# Designing a minibinder for an ATPase

The target is an ATPase, or possibly one domain of it: MKIINTLFILSIITGSYSLQAQVVEDTLLVKGVCKMCKERIETAAYIKGVKFASWNNETDELSIAYREDKTSREEIQESLLKAGHNVGDTKPTDEAYNSLPGCCRYDEVDKH

The starting binder is: GEAEDALDELEAELYKVIVEARDNNGSYAAMIEEFRKILEEYPDLGEEAREVLEAVMEEYKAQQ

Structure prediction before any mutation:
Amino acid sequence: MKIINTLFILSIITGSYSLQAQVVEDTLLVKGVCKMCKERIETAAYIKGVKFASWNNETDELSIAYREDKTSREEIQESLLKAGHNVGDTKPTDEAYNSLPGCCRYDEVDKH
Amino acid sequence: GEAEDALDELEAELYKVIVEARDNNGSYAAMIEEFRKILEEYPDLGEEAREVLEAVMEEYKAQQ
Repeated sequence: MKIINTLFILSIITGSYSLQAQVVEDTLLVKGVCKMCKERIETAAYIKGVKFASWNNETDELSIAYREDKTSREEIQESLLKAGHNVGDTKPTDEAYNSLPGCCRYDEVDKH
Repeated sequence: GEAEDALDELEAELYKVIVEARDNNGSYAAMIEEFRKILEEYPDLGEEAREVLEAVMEEYKAQQ
């Protein structure tokens, strides 16, 4: 009961850390319109753990690289939704969308 | 840990400065001043904060 429990705890801790330092590359579709949207989208994407974020306004593709032990695709997506930008098939709240500057309101303005 | 979390937070804040400077035709001097202000918010990180800033600056130069 005594020594065996200590060894088991040590084994569990040692075995759990080795694979979580990896940088993951991914692409999200993020709706936007213009150069101002690019700054908004990239600023929202640069949360803790993100190493690279670049949004292409012609394709709506946001290229990201992030440390998977610090953040996730889902946390990055939530930040973008809070900024008012649609991500893939997920819509922001009406409040978040209505917070967009007029030139970023992708339901109302065409790309330029 | 706590120091690692603070370094990651610092890095994110520095990248936001770069995005703003790049997208608003900001001056190099203004960007450097914003970096200095941010680093003052993390006084306990010392040399590791400098290493983070150097890595972020390398990314900035690659985007030029």

Nothing here is measured: all structures and binding effects are computational predictions.

## Helix 1 and the target's charged patches

Q: Is the binder's affinity for the target lower or higher after D23A?

A: Much higher, the prediction says. D23, late in the binder's first helix, puts a negative charge near target E39 and E42. Alanine still rests against E39 but is neutral, so relief of repulsion is the likely reason. Binder R22 loses both its salt bridge to target E42 and its unfavorable closeness to target K38. This design becomes the incumbent, the best so far, on which the next is built and against which it is judged.

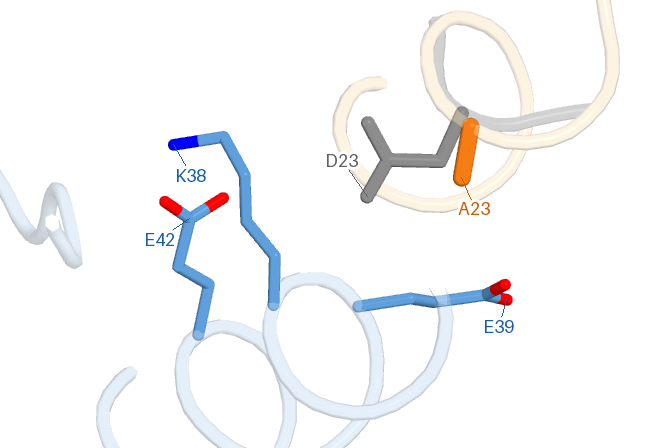
D23A beside target K38, E39 and E42, with the old side chain gray, the new one orange and target residues blue. Only one of the repeated predictions is pictured each time, with dashes for its possible hydrogen bonds; the text follows the consensus of the predictions, so the two can differ.

Q: In which direction does D5Q/E11Q/V19S shift affinity?

A: Downward; predicted affinity drops sharply, and the binder has no reliable placement. In the incumbent, D5 grazes target K48, E11 forms a salt bridge with target K51, and V19 nestles against target E39, E42 and Y46. Losing charge and losing nonpolar contact could both hurt, but this design cannot separate them.

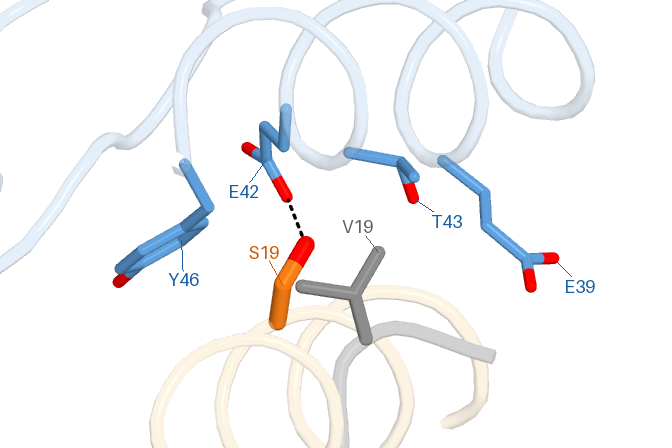
V19S with target E39, E42, T43 and Y46.

Q: Does D8E/A23S/Q63E weaken binding?

A: Yes, severely, according to the model. Binder residue 8 still lies against target K48 and K70, but the longer glutamate trades the salt bridge with K70 for bridges to target K51 and R67. S23 keeps the contact with target E39, while residue 63, in helix 3, loses a faint touch on target F52. These shifts do not clearly explain so large a loss.

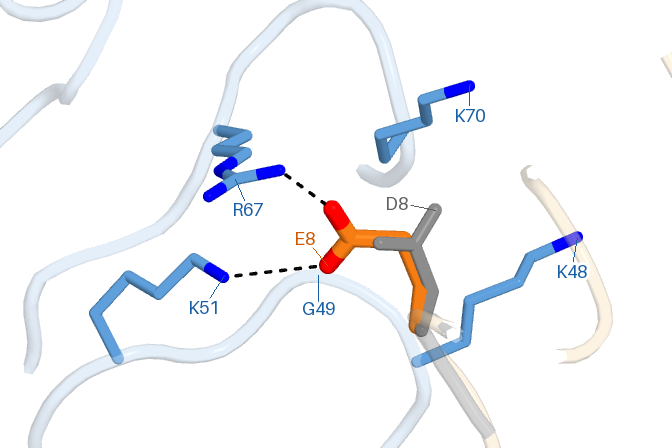
D8E among target K48, K51, R67 and K70.

Q: Is binding weaker or stronger after E20K?

A: Stronger, by a clear predicted margin. Binder E20 sits near target E39, acid beside acid. Lysine only brushes E39, so the benefit probably comes from removing repulsion, as at position 23. The gain comes even though binder E4 loses its salt bridge to target K70. E20K joins the incumbent.

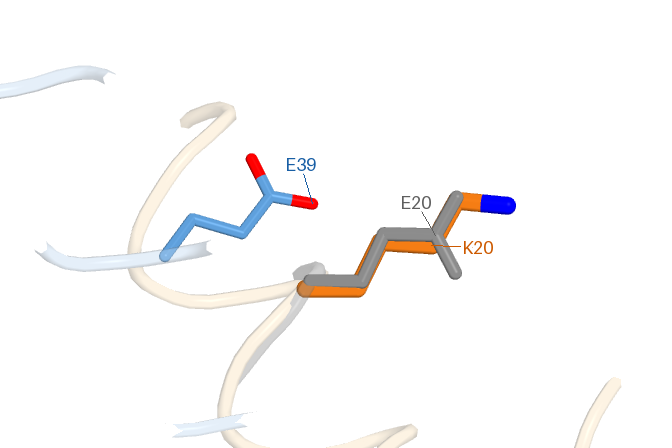
E20K next to target E39.

## The middle of helix 1, facing target Y46, I47 and K51

Q: Which way does K16R move affinity?

A: Neither way; computed affinity is about unchanged. Binder K16 leans on target T43 and Y46. Arginine keeps the T43 contact and exchanges the packing against Y46 for a hydrogen bond to its backbone, while the bridge from binder E4 to target K70 returns. Either long, basic side chain seems to serve, and the incumbent keeps lysine.

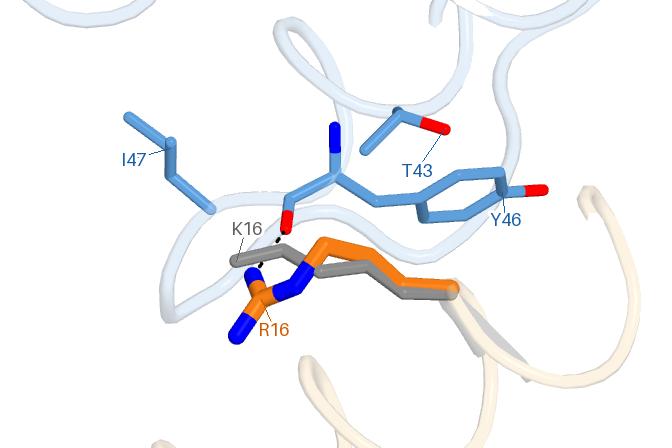
K16R with target T43, Y46 and I47.

Q: Is binding weakened by A12Y/K16Y?

A: Yes, greatly in the prediction, which finds no convincing way to dock the binder. In the incumbent, the small A12 sits against target I47, and K16 lies along target T43 and Y46. Bulky rings on neighboring helical turns may hold the helix away from this surface, though neither substitution is tested alone.

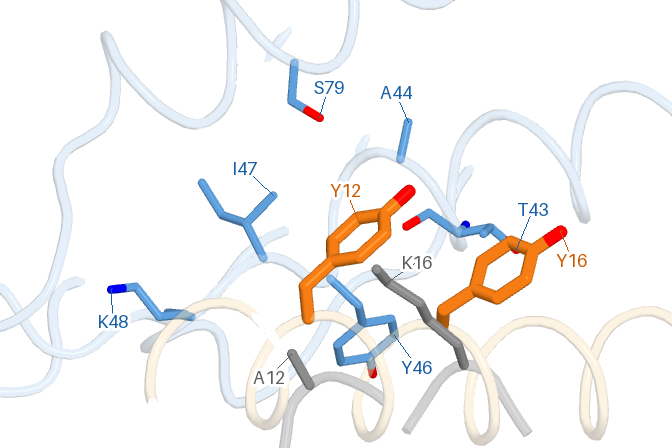
A12Y/K16Y laid onto the incumbent's pose, near target T43, Y46, I47 and K48.

Q: Is affinity lower or higher after A12F/Y15M/E59Q?

A: Far lower, as modelled, and the binder's position is again uncertain. The design puts a ring where A12 meets target I47, removes the Y15 ring that lies against target Y46 and K51, and neutralizes E59, which skims target K51 and F52 from helix 3. Crowding at position 12 would fit this design and the previous one, but remains an inference.

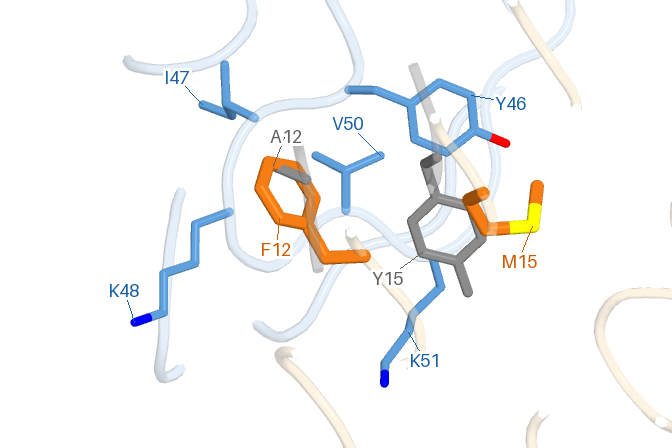
A12F/Y15M with target Y46, I47, V50 and K51.

Q: In which direction does E11S push affinity?

A: Downward; the expected drop is large. Binder E11 both lies against target K51 and pairs with its charge, whereas the short, neutral serine hardly reaches it. New salt bridges from binder D5 to target K70 and binder D8 to target R67 do not compensate. As a lone substitution, this points directly to the importance of E11.

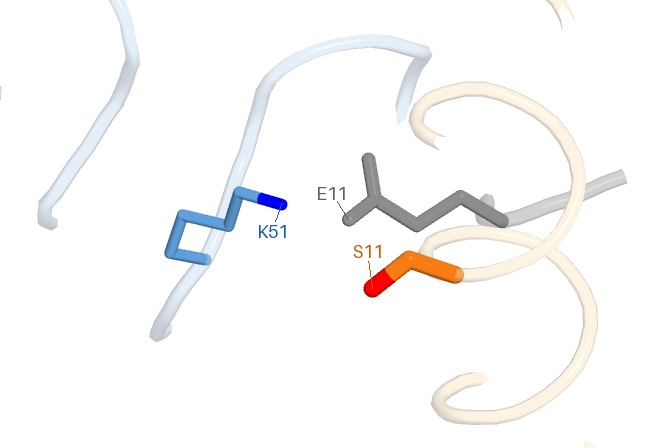
E11S beside target K51.

Q: Does Y15R/K16R weaken binding?

A: No, it is predicted to strengthen it clearly. Like the tyrosine, binder R15 lies against target Y46 and K51, and it adds a hydrogen bond to the K51 backbone, apparently worth the cost of approaching another positive charge. R16 bonds to the backbone of target Y46, and binder E4 regains its bridge to target K70. Since K16R alone makes little difference, Y15R probably supplies the gain, by itself or in concert with R16. Both enter the incumbent.

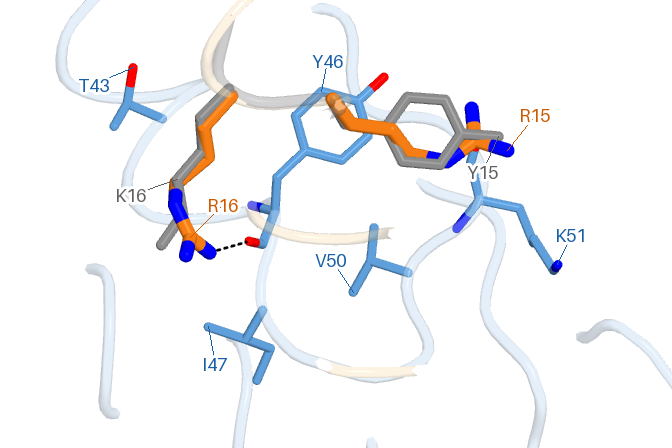
Y15R/K16R with target T43, Y46, I47, V50 and K51.

Q: Is binding weaker or stronger after R15E?

A: Much weaker in the calculation, with no dependable bound arrangement. An acid near target K51 might seem attractive, but glutamate is shorter than arginine and cannot donate a side-chain hydrogen bond to that residue's backbone. Tyrosine and arginine both cover target Y46 and K51, which suggests that binder position 15 needs size and reach more than a charge opposite to the lysine's.

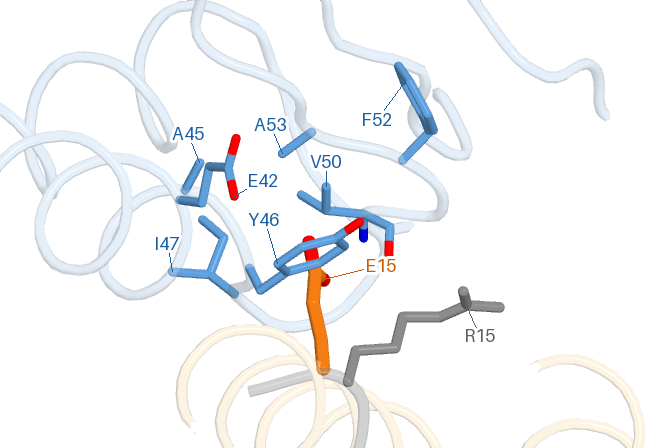
R15E laid onto the incumbent's pose, near target E42, Y46, V50 and F52.

Q: Which way does E4Y/E11Y/R16Y shift affinity?

A: Downward, and steeply, by prediction; no trustworthy complex emerges. The tyrosines replace the binder acids that pair with target K70 and K51, along with the arginine that bonds to the backbone of target Y46. Given E11S, losing E11 could be enough, although the other substitutions may contribute.

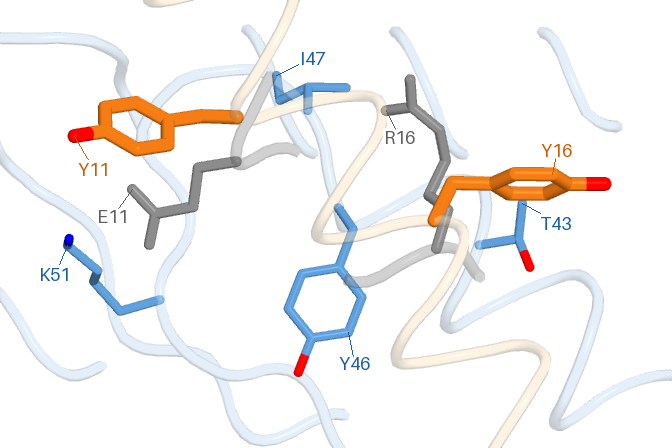
E11Y and R16Y laid onto the incumbent's pose, with target T43, Y46, I47 and K51.

## The ends of helix 1 and its contacts with the target's lysines

Q: Does E2P weaken binding?

A: No, modelled binding looks unaffected. Binder position 2 makes no lasting contact with the target as either residue. Proline disrupts the middle of a helix but is often tolerated in the first turn, which may be why it does no harm. The incumbent keeps E2.

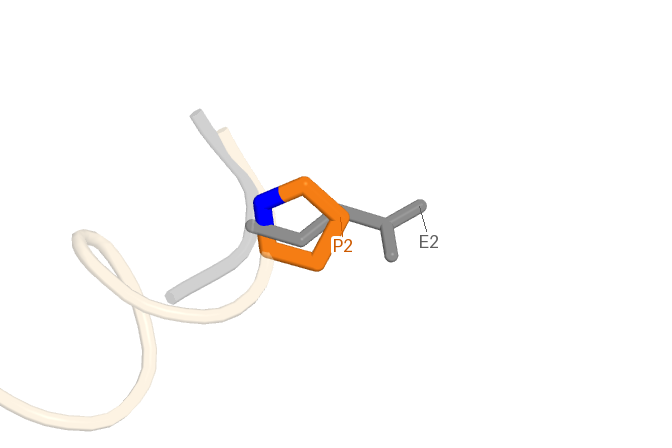
E2P, with no target residue close enough to be drawn.

Q: Is affinity lower or higher after N24K?

A: Neither; it is predicted to be essentially the same. Binder N24 has only a glancing contact with target E39 in the incumbent, and lysine does not settle against the target at all. A positive charge near an acidic patch seemingly adds little here without a partner. N24 stays.

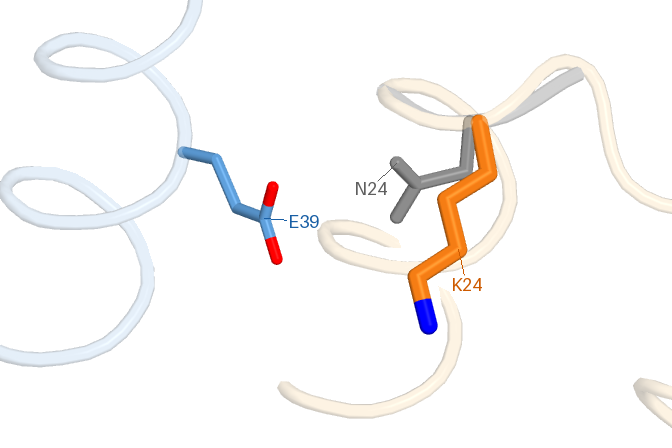
N24K near target E39.

Q: In which direction does D8G/E9I/A12Y move affinity?

A: Downward; computed affinity falls a long way, and the binder's placement is unresolved. Glycine removes the D8 side chain that lies against target K48 and K70, and it also tends to loosen helices. Isoleucine replaces E9 beside target K48, and a ring once more replaces A12 against target I47. Any of these could contribute.

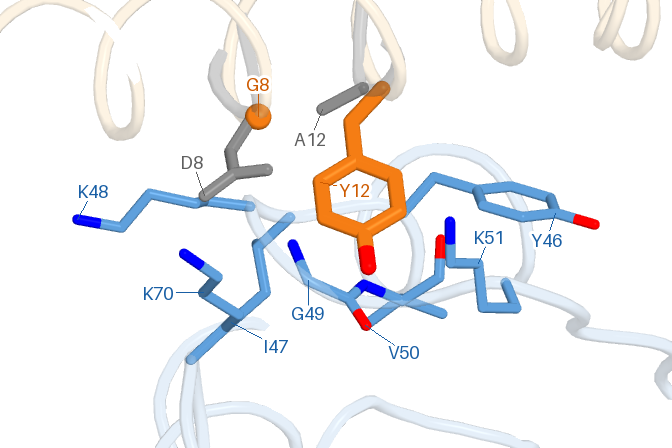
A12Y and D8G laid onto the incumbent's pose, near target I47, K48 and K70.

Q: Does E11S weaken binding now that the incumbent carries R15 and R16?

A: Yes, the predicted loss is again large. This time serine has no sustained contact with the target. Binder E59 forms a salt bridge with target K51 instead, without rescuing the design. The interface appears to need the packing and charge of E11 in that particular place.

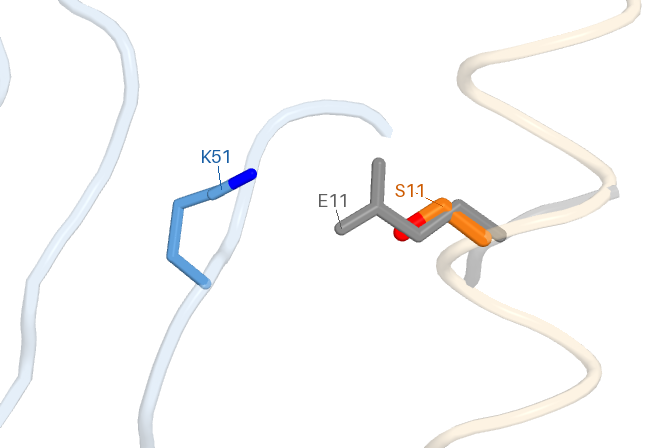
E11S and target K51.

Q: Is binding weaker or stronger after N24H/I38V/A49G?

A: Plainly stronger, the model suggests. Binder H24 makes a hydrogen bond to target E39, which the incumbent's asparagine only grazes. Binder positions 38 and 49, in helices 2 and 3, stay clear of the target before and after. The hydrogen bond is the most visible explanation, but effects on the binder's fold cannot be excluded. All three substitutions pass into the incumbent.

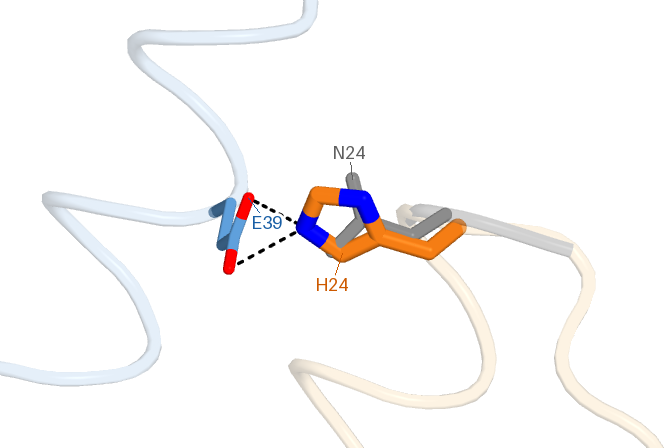
N24H beside target E39.

Q: Which way does D8I/E9L shift affinity?

A: Downward; a large drop is predicted. Binder I8 still rests against target K48 and K70 but cannot form the salt bridge with K70. L9, like the glutamate before it, just brushes K48, and binder R16 gains contact with target Y46. Removing both acids beside these lysines may be costly, or the β-branched isoleucine may fit poorly in the helix.

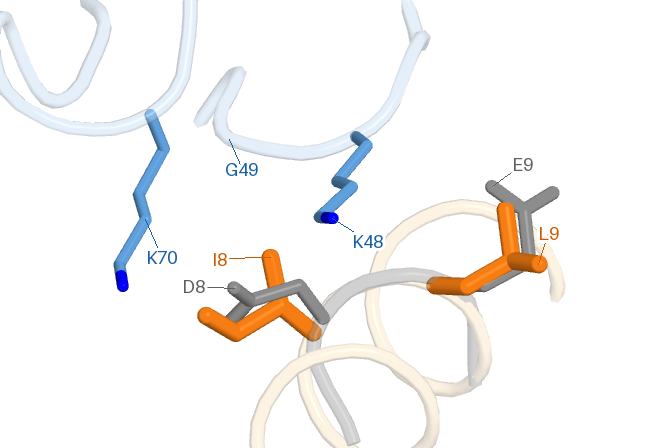
D8I/E9L with target K48, G49 and K70.

Q: Does E4D/V19Y/A23L weaken binding?

A: Yes, heavily in the prediction, which leaves the binder without a credible docked position. E4D shortens the acid that reaches target K70. The other substitutions enlarge V19, which fits against target E39, E42 and Y46, and A23, which meets E39. Overfilling this close contact is plausible, but no single substitution can be blamed.

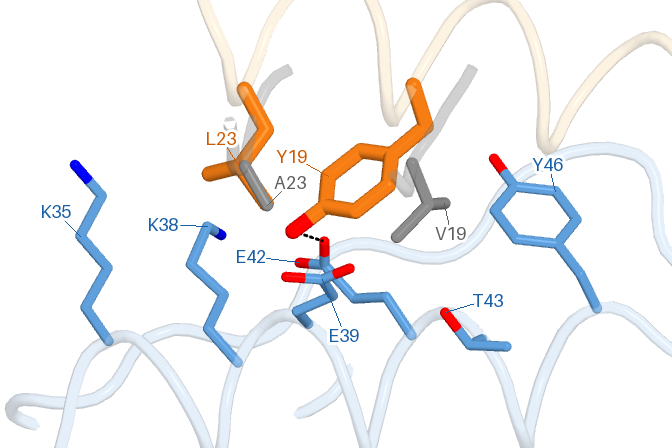
V19Y and A23L with target K38, E39, E42 and Y46.

Q: Is affinity lower or higher after D8L/E33A/D44E?

A: Neither; expected affinity is essentially the same. Binder L8 stays against target K48 and K70 while giving up the salt bridge, and binder positions 33 and 44 remain away from the target. That bridge therefore looks dispensable, so its loss alone is unlikely to explain D8I/E9L. The shape of isoleucine or the loss of E9 becomes the likelier cause there. The incumbent is retained.

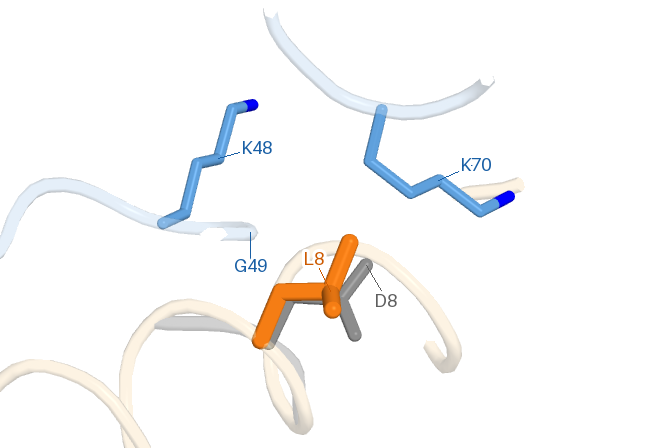
D8L with target K48, G49 and K70.

## The whole interface

The best design carries Y15R/K16R/E20K/D23A/N24H/I38V/A49G. It is predicted to bind far better than the starting binder, and its interface is modelled with confidence.

Its sequence is: GEAEDALDELEAELRRVIVKARAHNGSYAAMIEEFRKVLEEYPDLGEEGREVLEAVMEEYKAQQ

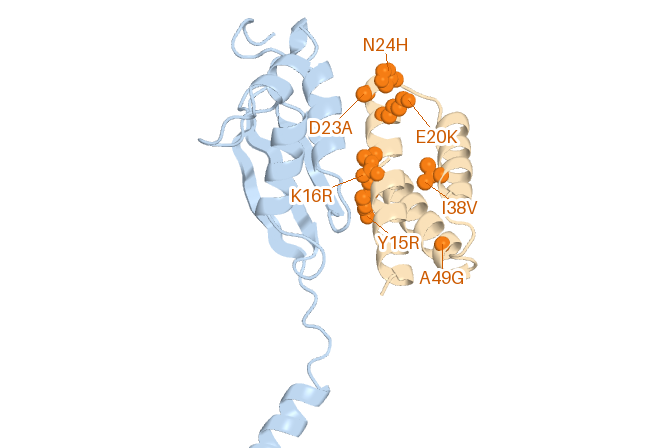
The final complex, with the target pale blue, the binder pale orange and the side chains that differ from the start as orange spheres.

The predictions favor a binder whose first helix follows the target's changing charge. Toward the start of the helix, acids at binder positions 4, 5, 8 and 11 meet target K48, K51 and K70. Glutamate at 11 has the strongest support, since serine there is very costly in both backgrounds. Position 8 can be aspartate or leucine, while the designs with glutamate, isoleucine or glycine there fare badly, each alongside other substitutions.

In the middle, the favored residues are alanine at 12 against target I47, arginine at 15 reaching target Y46 and the K51 backbone, lysine or arginine at 16 along target T43 and Y46, and a compact valine at 19. Glutamate at 15 should be avoided. Aromatic rings at 12, 16 and 19 also look risky, though that evidence comes only from combined substitutions.

Toward the end of the helix, beside target E39 and E42, the predictions favor removing acids, with lysine at 20 and a small alanine at 23. Histidine at 24, hydrogen-bonded to E39, belongs to the best combination, whereas lysine there brings no predicted gain.